# An antibody Fv against a 4,5-dioxygenase

The binder covers a patch of a Pseudomonadota 4,5-dioxygenase made mostly of one long loop, with a helix beside it and small contributions from strands. The patch offers a mix of charged side chains, aromatic rings and exposed backbone.

Target sequence: MIPADPARRSGESPAVESWHAHVYFDAATRDAAWALRERIVATFGAAMQMGRFHERPVGPHPRWSYQVAFKPEEFARIATWLALHHDGLDVFLHPNTGDALTDHRDRAIWIGRSHVLDLAVLGG

Starting design: VH: EVQLVQSGAEVKKPGSSVKVSCKASGYTFSSYYISWVRQAPGQGLEWMGEIFPKYGTTYYAQKFQGRVTITADESTSTAYMELSSLRSEDTAVYYCARSRIDTPVLDYWGQGTLVTVSS VL: NFMLTQPHSVSESPGKTVTISCTRSSGSFLIVDLQWYQQRPGSAPTTVIYRRDERPSGVPDRFSGSIDSSSNSASLTISGLKTEDEADYYCQSTDDFNRLIVFGGGTKLTVL

Modelled complex:
């Protein structure tokens, strides 16, 4: 059984179990987003996991997107590479600490333009 | 807790259709994929397709394209799989399963529905 | 368009270690998620490994998963075999978009 993330106690600094980077795109930038996806895979391989290629908003994300998941030890290498090679696409990075709402609301890192998330879906 | 409860066993004649239901509870139904997987007696798992209920978006395995229709009703938190032009080879246990939006893991499964196609 | 190939059966004695392989015919395990499911007779499958090597809560740590990118293969390793591990095991992956789900043919594990 894959567990849901439990609520964390307030006041303690939580461990970061992983990071997600969400590459945002739309119909006009779909081909550019796919090309970037291929470069991410070619560059990082098994150091990350590539999520589904969403051609519509899903979850809290207000744009089309795909997720790149990675462990904390890969953060410096992957975040640096994305900052240099995002090709004008906006990228939303957040940690995973077990508190999804706080992770998306308060711990966001944006490469490019920031966007307003649909935080209401993170209640469950 | 997350639960997927399927409709009961069915016996069908060749050439007819079957529609199996999968009622979800314990989570936000519209925010996860529902996949359908079948298993013929003594055989392996075979993915048939999935739906994302919020938008009604479906993906079907090529083998079932044209014979399977997957739908969802958000008001009842229920997904449906309809398989048409039934043959004896369609005799199987049919499962629904929930899949996460970014990781295509089937993390919760229904109890299965036996569909027997016999003349 | 790809296949996941598993051995049809494996067997091993209680207390020993078994490895079940899953080989992807085309495309790369580097792009996609990989899951392992256990199915006991008469029951729905349950997840024993997801995202290549992660264990759901409640799955014993004697279950482990790994990827060998050079051979485009995955392995489920079960150490300290118990008779209750006797089951069918399926690997599962997706196409390059992570949209279309594909199962391996399944492996029957017998614990003798």
């Amino acid at each position: 059984m894959i567990p849901a993330d439990p609520a964390r106690r307030s006041g303690e600094s939580p461990a970061v179990e992983s990071w997600h980077a969400h590459v945002y795109f739309d119909a006009a930038t779909r081909d550019a987003a796919w090309a970037l996806r291929e470069r991410i895979v070619a560059t990082f391989g098994a150091a990350m996991q590539m999520g589904r290629f969403h051609e519509r908003p899903v979850g809290p994300h207000p744009r089309w997107s795909y997720q790149v998941a990675f462990k904390p030890e890969e953060f410096a290498r992957i975040a640096t590479w994305l900052a240099l090679h995002h090709d004008g696409l906006d990228v939303f990075l957040h940690p995973n600490t077990g508190d999804a709402l706080t992770d998306h609301r308060d711990r966001a890192i944006w490469i490019g333009r920031s966007h307003v998330l649909d935080l209401a879906v993170l209640g469950g | 807790e997350v639960q997927l409860v399927q409709s009961g066993a069915e016996v069908k004649k060749p050439g007819s259709s079957v529609k199996v239901s999968c009622k979800a509870s314990g989570y936000t139904f519209s925010s996860y994929y529902i996949s359908w997987v079948r298993q013929a007696p003594g055989q392996g798992l075979e993915w048939m397709g999935e739906i994302f209920p919020k938008y009604g978006t479906t993906y079907y395995a090529q083998k079932f394209q044209g014979r399977v229709t997957i739908t969802a009703d958000e008001s009842t938190s229920t997904a449906y799989m309809e398989l048409s032009s039934l043959r004896s080879e369609d005799t199987a246990v049919y499962y629904c399963a929930r899949s996460r939006i970014d990781t295509p893991v089937l993390d919760y499964w229904g109890q299965g529905t036996l569909v027997t196609v016999s003349s | 368009n790809f296949m996941l190939t598993q051995p049809h059966s494996v067997s091993e004695s209680p207390g020993k270690t078994v490895t079940i392989s899953c080989t992807r015919s085309s495309g790369s395990f580097l792009i996609v998620d990989l899951q392992w499911y256990q199915q006991r007779p008469g029951s729905a499958p349950t997840t024993v490994i997801y995202r290549r090597d992660e264990r759901p809560s409640g799955v014993p740590d004697r279950f482990s998963g790994s990827i060998d990118s050079s051979s485009n293969s995955a392995s489920l390793t079960i150490s300290g075999l118990k008779t209750e591990d006797e089951a069918d095991y399926y690997c599962q992956s997706t196409d390059d978009f992570n949209r279309l789900i594909v199962f391996g043919g399944g492996t029957k594990l017998t614990v003798l």

Binder residues are marked HC (heavy chain) or LC (light chain) and numbered sequentially along each chain, not by an antibody scheme. All structures and effects on binding described here come from computational prediction, not from experiment.

## Round 1: HC Thr103Leu

With HC Thr103Leu, the interface is predicted to become weaker. The CDR-H3 threonine only grazes target Arg52, and the leucine variant cannot be placed reliably on the target, so the contacts do not explain the loss. The starting design remains the running best.

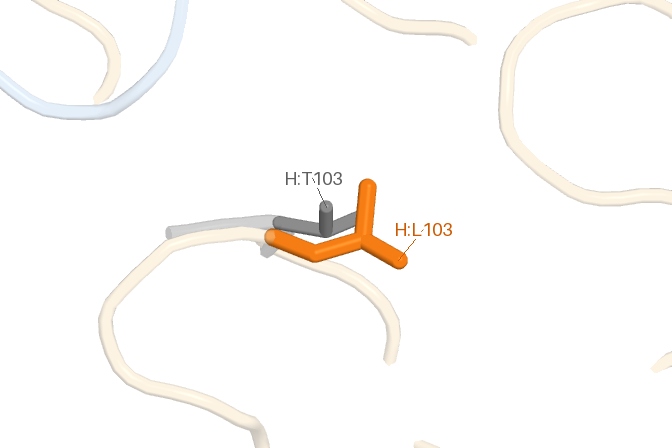
HC Thr103Leu laid onto the earlier pose, with the old side chain gray and the new one orange; target residues, otherwise blue, are too distant to appear. In every panel, a dashed line is a polar contact in that particular model; the description keeps to bonds found in a majority of the models.

## Round 2: LC Phe97Leu

When LC Phe97Leu is introduced into the running best, predicted binding declines. In CDR-L3, the phenylalanine rests against target Trp34 and Phe53 and shares a backbone hydrogen bond with the latter. The variant's pose is uncertain, but a flat ring may fit these aromatic neighbours better than a smaller, branched side chain. Phenylalanine stays.

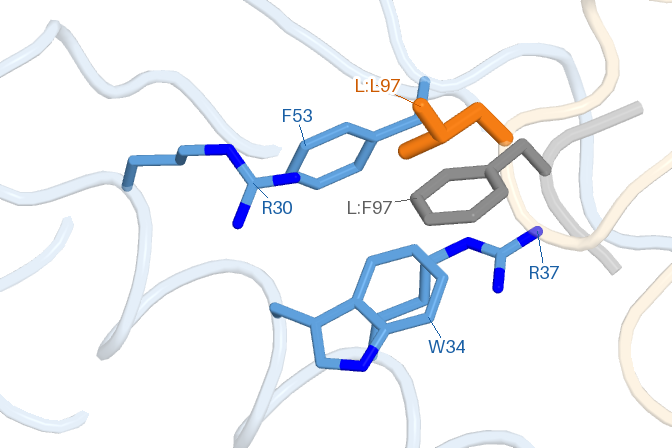
LC Phe97Leu with target Arg30, Trp34, Arg37 and Phe53.

## Round 3: LC Ile31Lys

The LC Ile31Lys substitution greatly enhances predicted affinity. The CDR-L1 isoleucine leans on Val41 in the target helix. Lysine keeps that contact while adding a salt bridge to target Glu38 and a backbone hydrogen bond to target Arg37. Its hydrocarbon stem probably stands in for isoleucine as its charged tip reaches the acid. This variant becomes the running best.

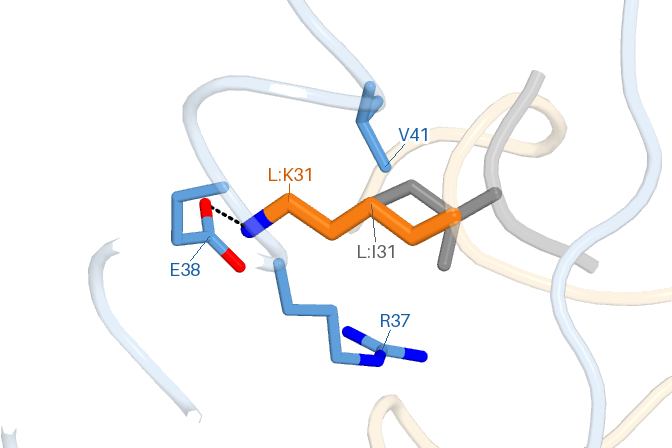
LC Ile31Lys with target Arg37, Glu38 and Val41.

## Round 4: HC Tyr33Glu

In the HC Tyr33Glu mutant, modelled binding is diminished. The CDR-H1 tyrosine lies against target Arg52, whereas glutamate forms salt bridges with target Arg52 and Arg56. Although other contacts also appear, HC Ser99 and HC Arg100 lose their hydrogen bonds to target Arg52. Charge pairing apparently cannot make up for the ring and the network around it, so tyrosine stays.

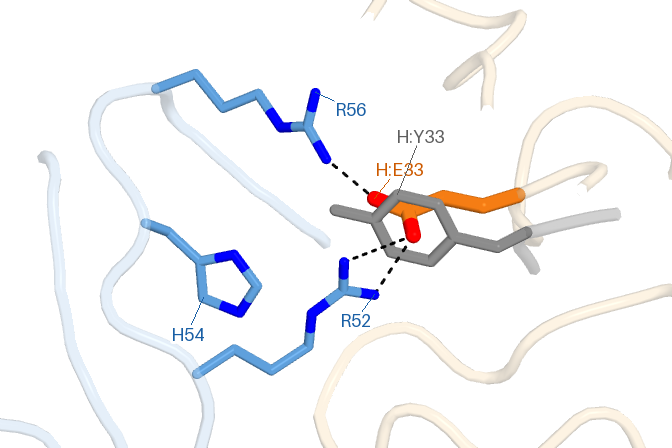
HC Tyr33Glu with target Arg52, His54 and Arg56.

## Round 5: HC Pro104Ile

HC Pro104Ile is predicted to weaken binding sharply. Isoleucine makes fuller contact with target Arg52 than proline does, but HC Asp102 loses its backbone hydrogen bond to that residue. Proline restricts backbone rotation and may hold CDR-H3 in the shape this bond needs. It is retained.

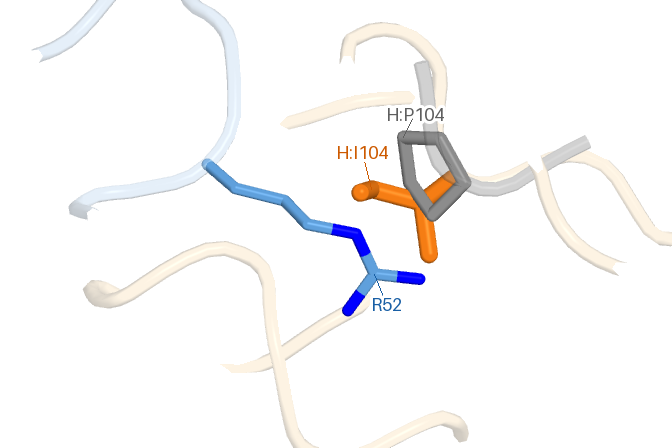
HC Pro104Ile with target Arg52.

## Round 6: LC Lys31Ser

Under LC Lys31Ser, the interface is expected to become weaker. Serine keeps the backbone hydrogen bond to target Arg37 but reaches neither Glu38 nor Val41 on the same helix. This suggests that the value of lysine lies in its side chain, and the running best keeps it.

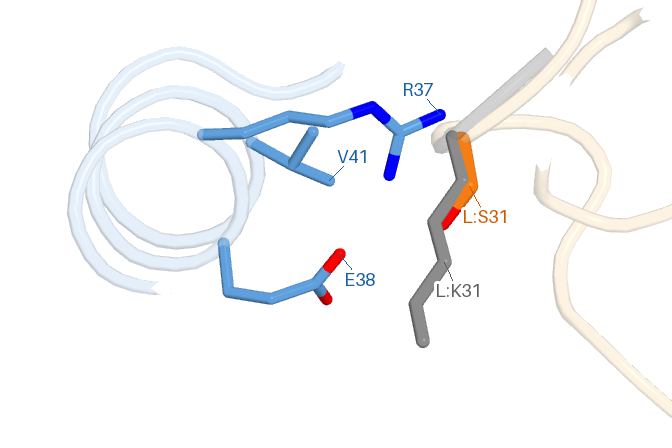
LC Lys31Ser with target Arg37, Glu38 and Val41.

## Round 7: HC Tyr33Phe

When HC Tyr33Phe is introduced, computed binding holds about steady. Either ring sits against target Arg52, so the tyrosine hydroxyl seems dispensable. The running best is unchanged.

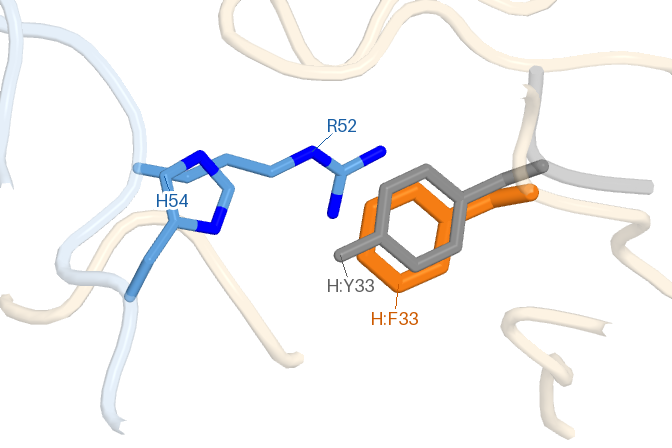
HC Tyr33Phe with target Arg52 and His54.

## Round 8: LC Asp96Phe

The LC Asp96Phe substitution reduces predicted affinity. The CDR-L3 aspartate touches target Trp34 and makes a backbone hydrogen bond to target Arg37. Phenylalanine keeps the bond but loses the tryptophan contact, and LC Lys31 loses its own bond to target Arg37. The ring may be too bulky to settle here, even with an aromatic partner nearby. Aspartate stays.

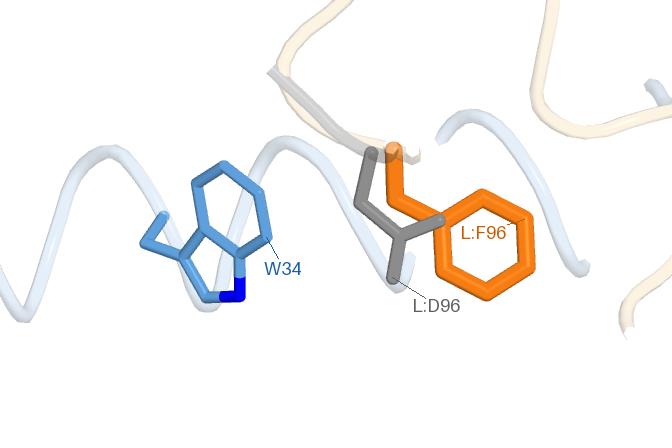
LC Asp96Phe with target Trp34.

## Round 9: LC Lys31Trp and LC Asp96Asn

In the double mutant LC Lys31Trp and LC Asp96Asn, modelled binding is greatly diminished. Both original residues engage the target helix, and the variant yields no trustworthy pose. Tryptophan cannot form the salt bridge to target Glu38, which is one plausible cost, but the effects of the two substitutions cannot be separated. Neither is kept.

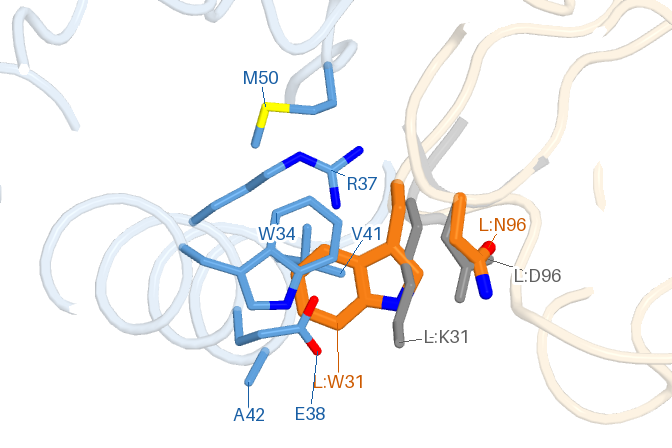
LC Lys31Trp and LC Asp96Asn laid onto the earlier pose, near target Trp34, Arg37, Glu38 and Val41.

## Round 10: LC Arg99Trp

LC Arg99Trp severely weakens predicted binding. The CDR-L3 arginine forms a salt bridge with target Glu55 and a hydrogen bond to the backbone of target Phe53. The variant's placement is unreliable, though a rigid, neutral ring is presumably a poor replacement for that flexible, charged link. Arginine remains.

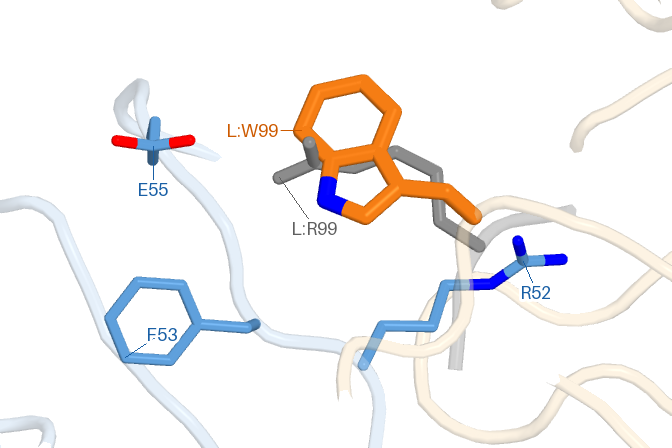
LC Arg99Trp laid onto the earlier pose, near target Arg52, Phe53 and Glu55.

## Round 11: HC Tyr33Phe and HC Arg100Met

With HC Tyr33Phe and HC Arg100Met together, the interface is predicted to become stronger. The ring still meets target Arg52, methionine preserves the backbone hydrogen bond to it, and HC Phe52 gains contact with target Val58.

Because HC Tyr33Phe alone is neutral in round 7, methionine is the likely source of the gain, at least in this pairing. Removing a positive charge near target Arg52 may ease repulsion. Both substitutions enter the running best.

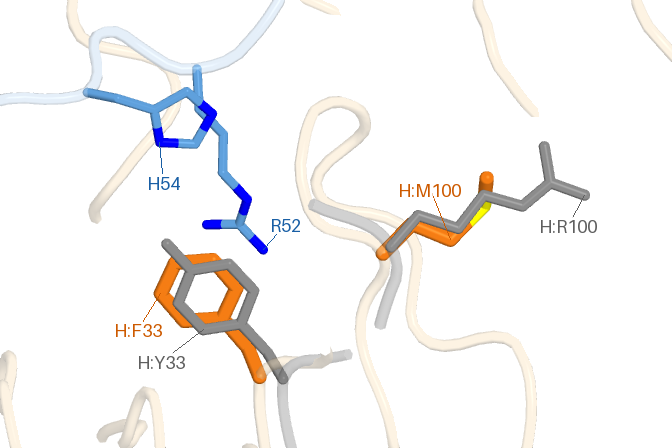
HC Tyr33Phe and HC Arg100Met with target Arg52 and His54.

## Round 12: LC Asn98Gly

When LC Asn98Gly is introduced into the running best, predicted binding improves. Asparagine hydrogen-bonds to the backbone of target Met50 and Gly51 and lies against target Gly51 and Arg52. Glycine trades these for a backbone hydrogen bond to target Arg52. Elsewhere, LC Glu54 gains a hydrogen bond to target Gln49, while LC Arg52 loses contact with that glutamine and LC Lys31 loses its bond to target Arg37.

These exchanges do not clearly explain the gain, though glycine's flexibility may let CDR-L3 sit with less strain. The substitution is carried forward.

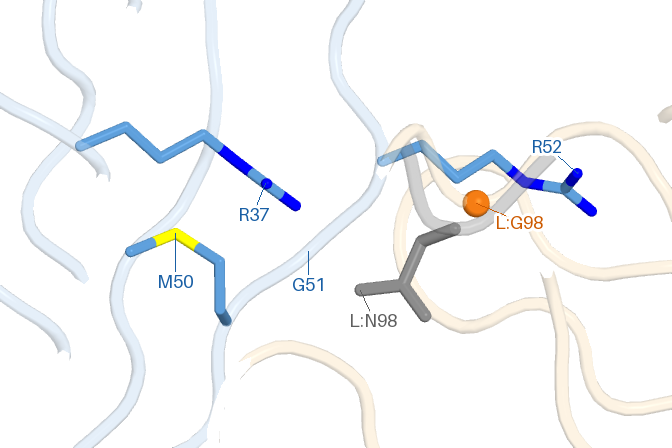
LC Asn98Gly with target Arg37, Met50, Gly51 and Arg52.

## Round 13: HC Pro104Tyr

In the HC Pro104Tyr mutant, computed binding is greatly diminished. Proline by now rests against target Arg52. Tyrosine adds hydrogen bonds to the target backbone from Met50 to Arg52, and further bonds form elsewhere, yet HC Met100 and HC Asp102 lose their backbone bonds to target Arg52. As in round 5, the shape of CDR-H3 seems to matter more than added contacts. Proline stays.

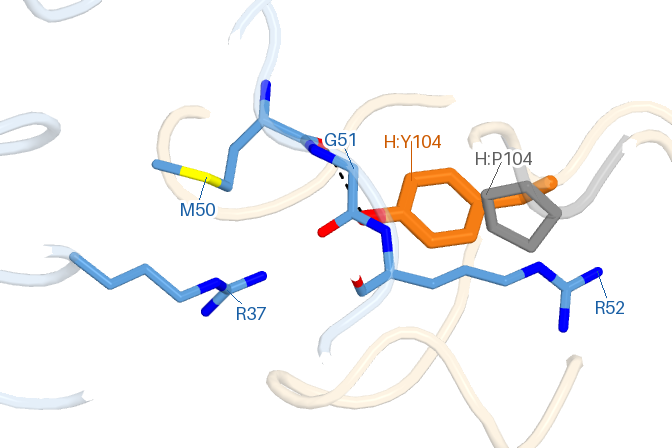
HC Pro104Tyr with target Arg37, Met50, Gly51 and Arg52.

## Round 14: HC Phe33Ile and LC Phe97Leu

HC Phe33Ile with LC Phe97Leu is predicted to weaken binding greatly. Isoleucine only skims target Arg52 and Arg56, giving up the ring's close contact with the former. Leucine retains the contacts with target Trp34 and Phe53, but LC Arg99 loses its hydrogen bond to the latter. LC Phe97Leu is already unfavorable alone in round 2, on an earlier design, so both substitutions may contribute. Neither is kept.

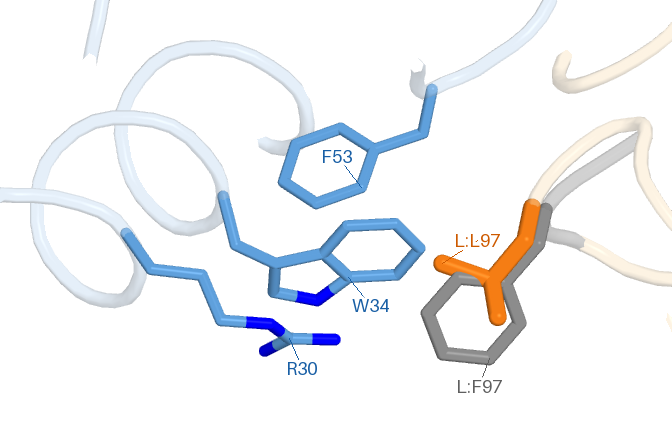
LC Phe97Leu with target Arg30, Trp34 and Phe53.

## Round 15: LC Phe97Tyr

LC Phe97Tyr has essentially no effect on predicted binding. Tyrosine reproduces the contacts with target Trp34 and Phe53, including the backbone hydrogen bond, consistent with a site that prefers a ring and tolerates a hydroxyl. The running best keeps phenylalanine.

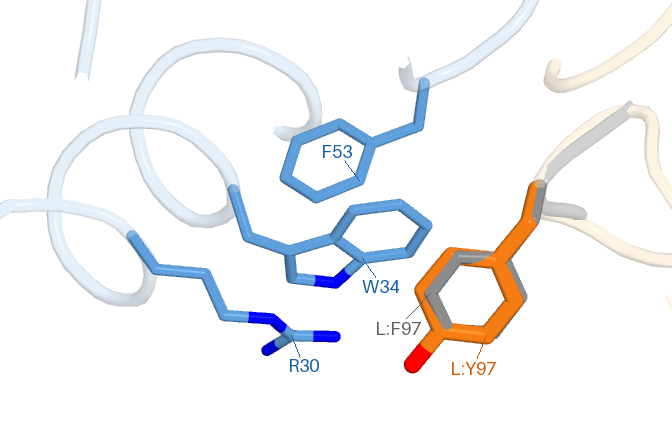
LC Phe97Tyr with target Arg30, Trp34 and Phe53.

## The overall best design

The best design is the one from round 12, carrying HC Tyr33Phe, HC Arg100Met, LC Ile31Lys and LC Asn98Gly. It is predicted to bind far better than the start, and its interface is modelled with confidence.

Final design: VH: EVQLVQSGAEVKKPGSSVKVSCKASGYTFSSYFISWVRQAPGQGLEWMGEIFPKYGTTYYAQKFQGRVTITADESTSTAYMELSSLRSEDTAVYYCARSMIDTPVLDYWGQGTLVTVSS VL: NFMLTQPHSVSESPGKTVTISCTRSSGSFLKVDLQWYQQRPGSAPTTVIYRRDERPSGVPDRFSGSIDSSSNSASLTISGLKTEDEADYYCQSTDDFGRLIVFGGGTKLTVL

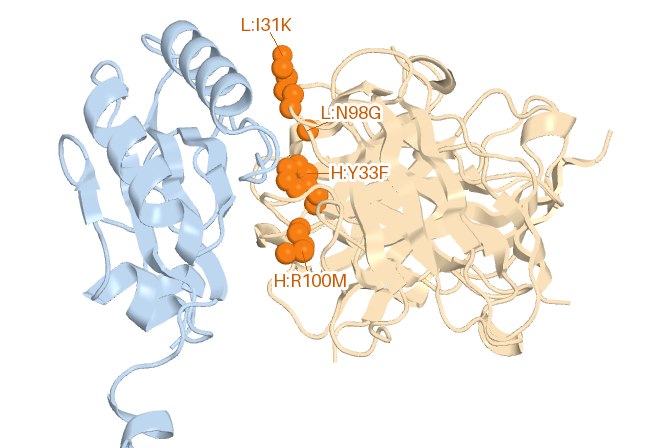
The whole final complex, with the target pale blue, the binder pale orange and the side chains that differ from the start as orange spheres.

## What this target wants from a binder

The modelled interface centers on target Arg52, which pairs with HC Glu50 and is hydrogen-bonded by HC Ser99 through HC Asp102. Around it, the predictions favor phenylalanine or tyrosine at HC 33, proline at HC 104, glycine over asparagine at LC 98, and probably neutral methionine over arginine at HC 100.

Along the target helix, they favor a long, positive lysine at LC 31 for target Glu38 and Val41, and aspartate over phenylalanine at LC 96. They also favor phenylalanine or tyrosine at LC 97 against target Trp34 and Phe53, and arginine at LC 99 opposite target Glu55.

The predictions argue against trading those rings for branched or acidic side chains, giving up the light-chain salt bridges, or adding bulk at HC 103 and HC 104. Even a substitution that adds salt bridges or hydrogen bonds fares worse in these models when the existing CDR-H3 backbone bonds to target Arg52 are disturbed.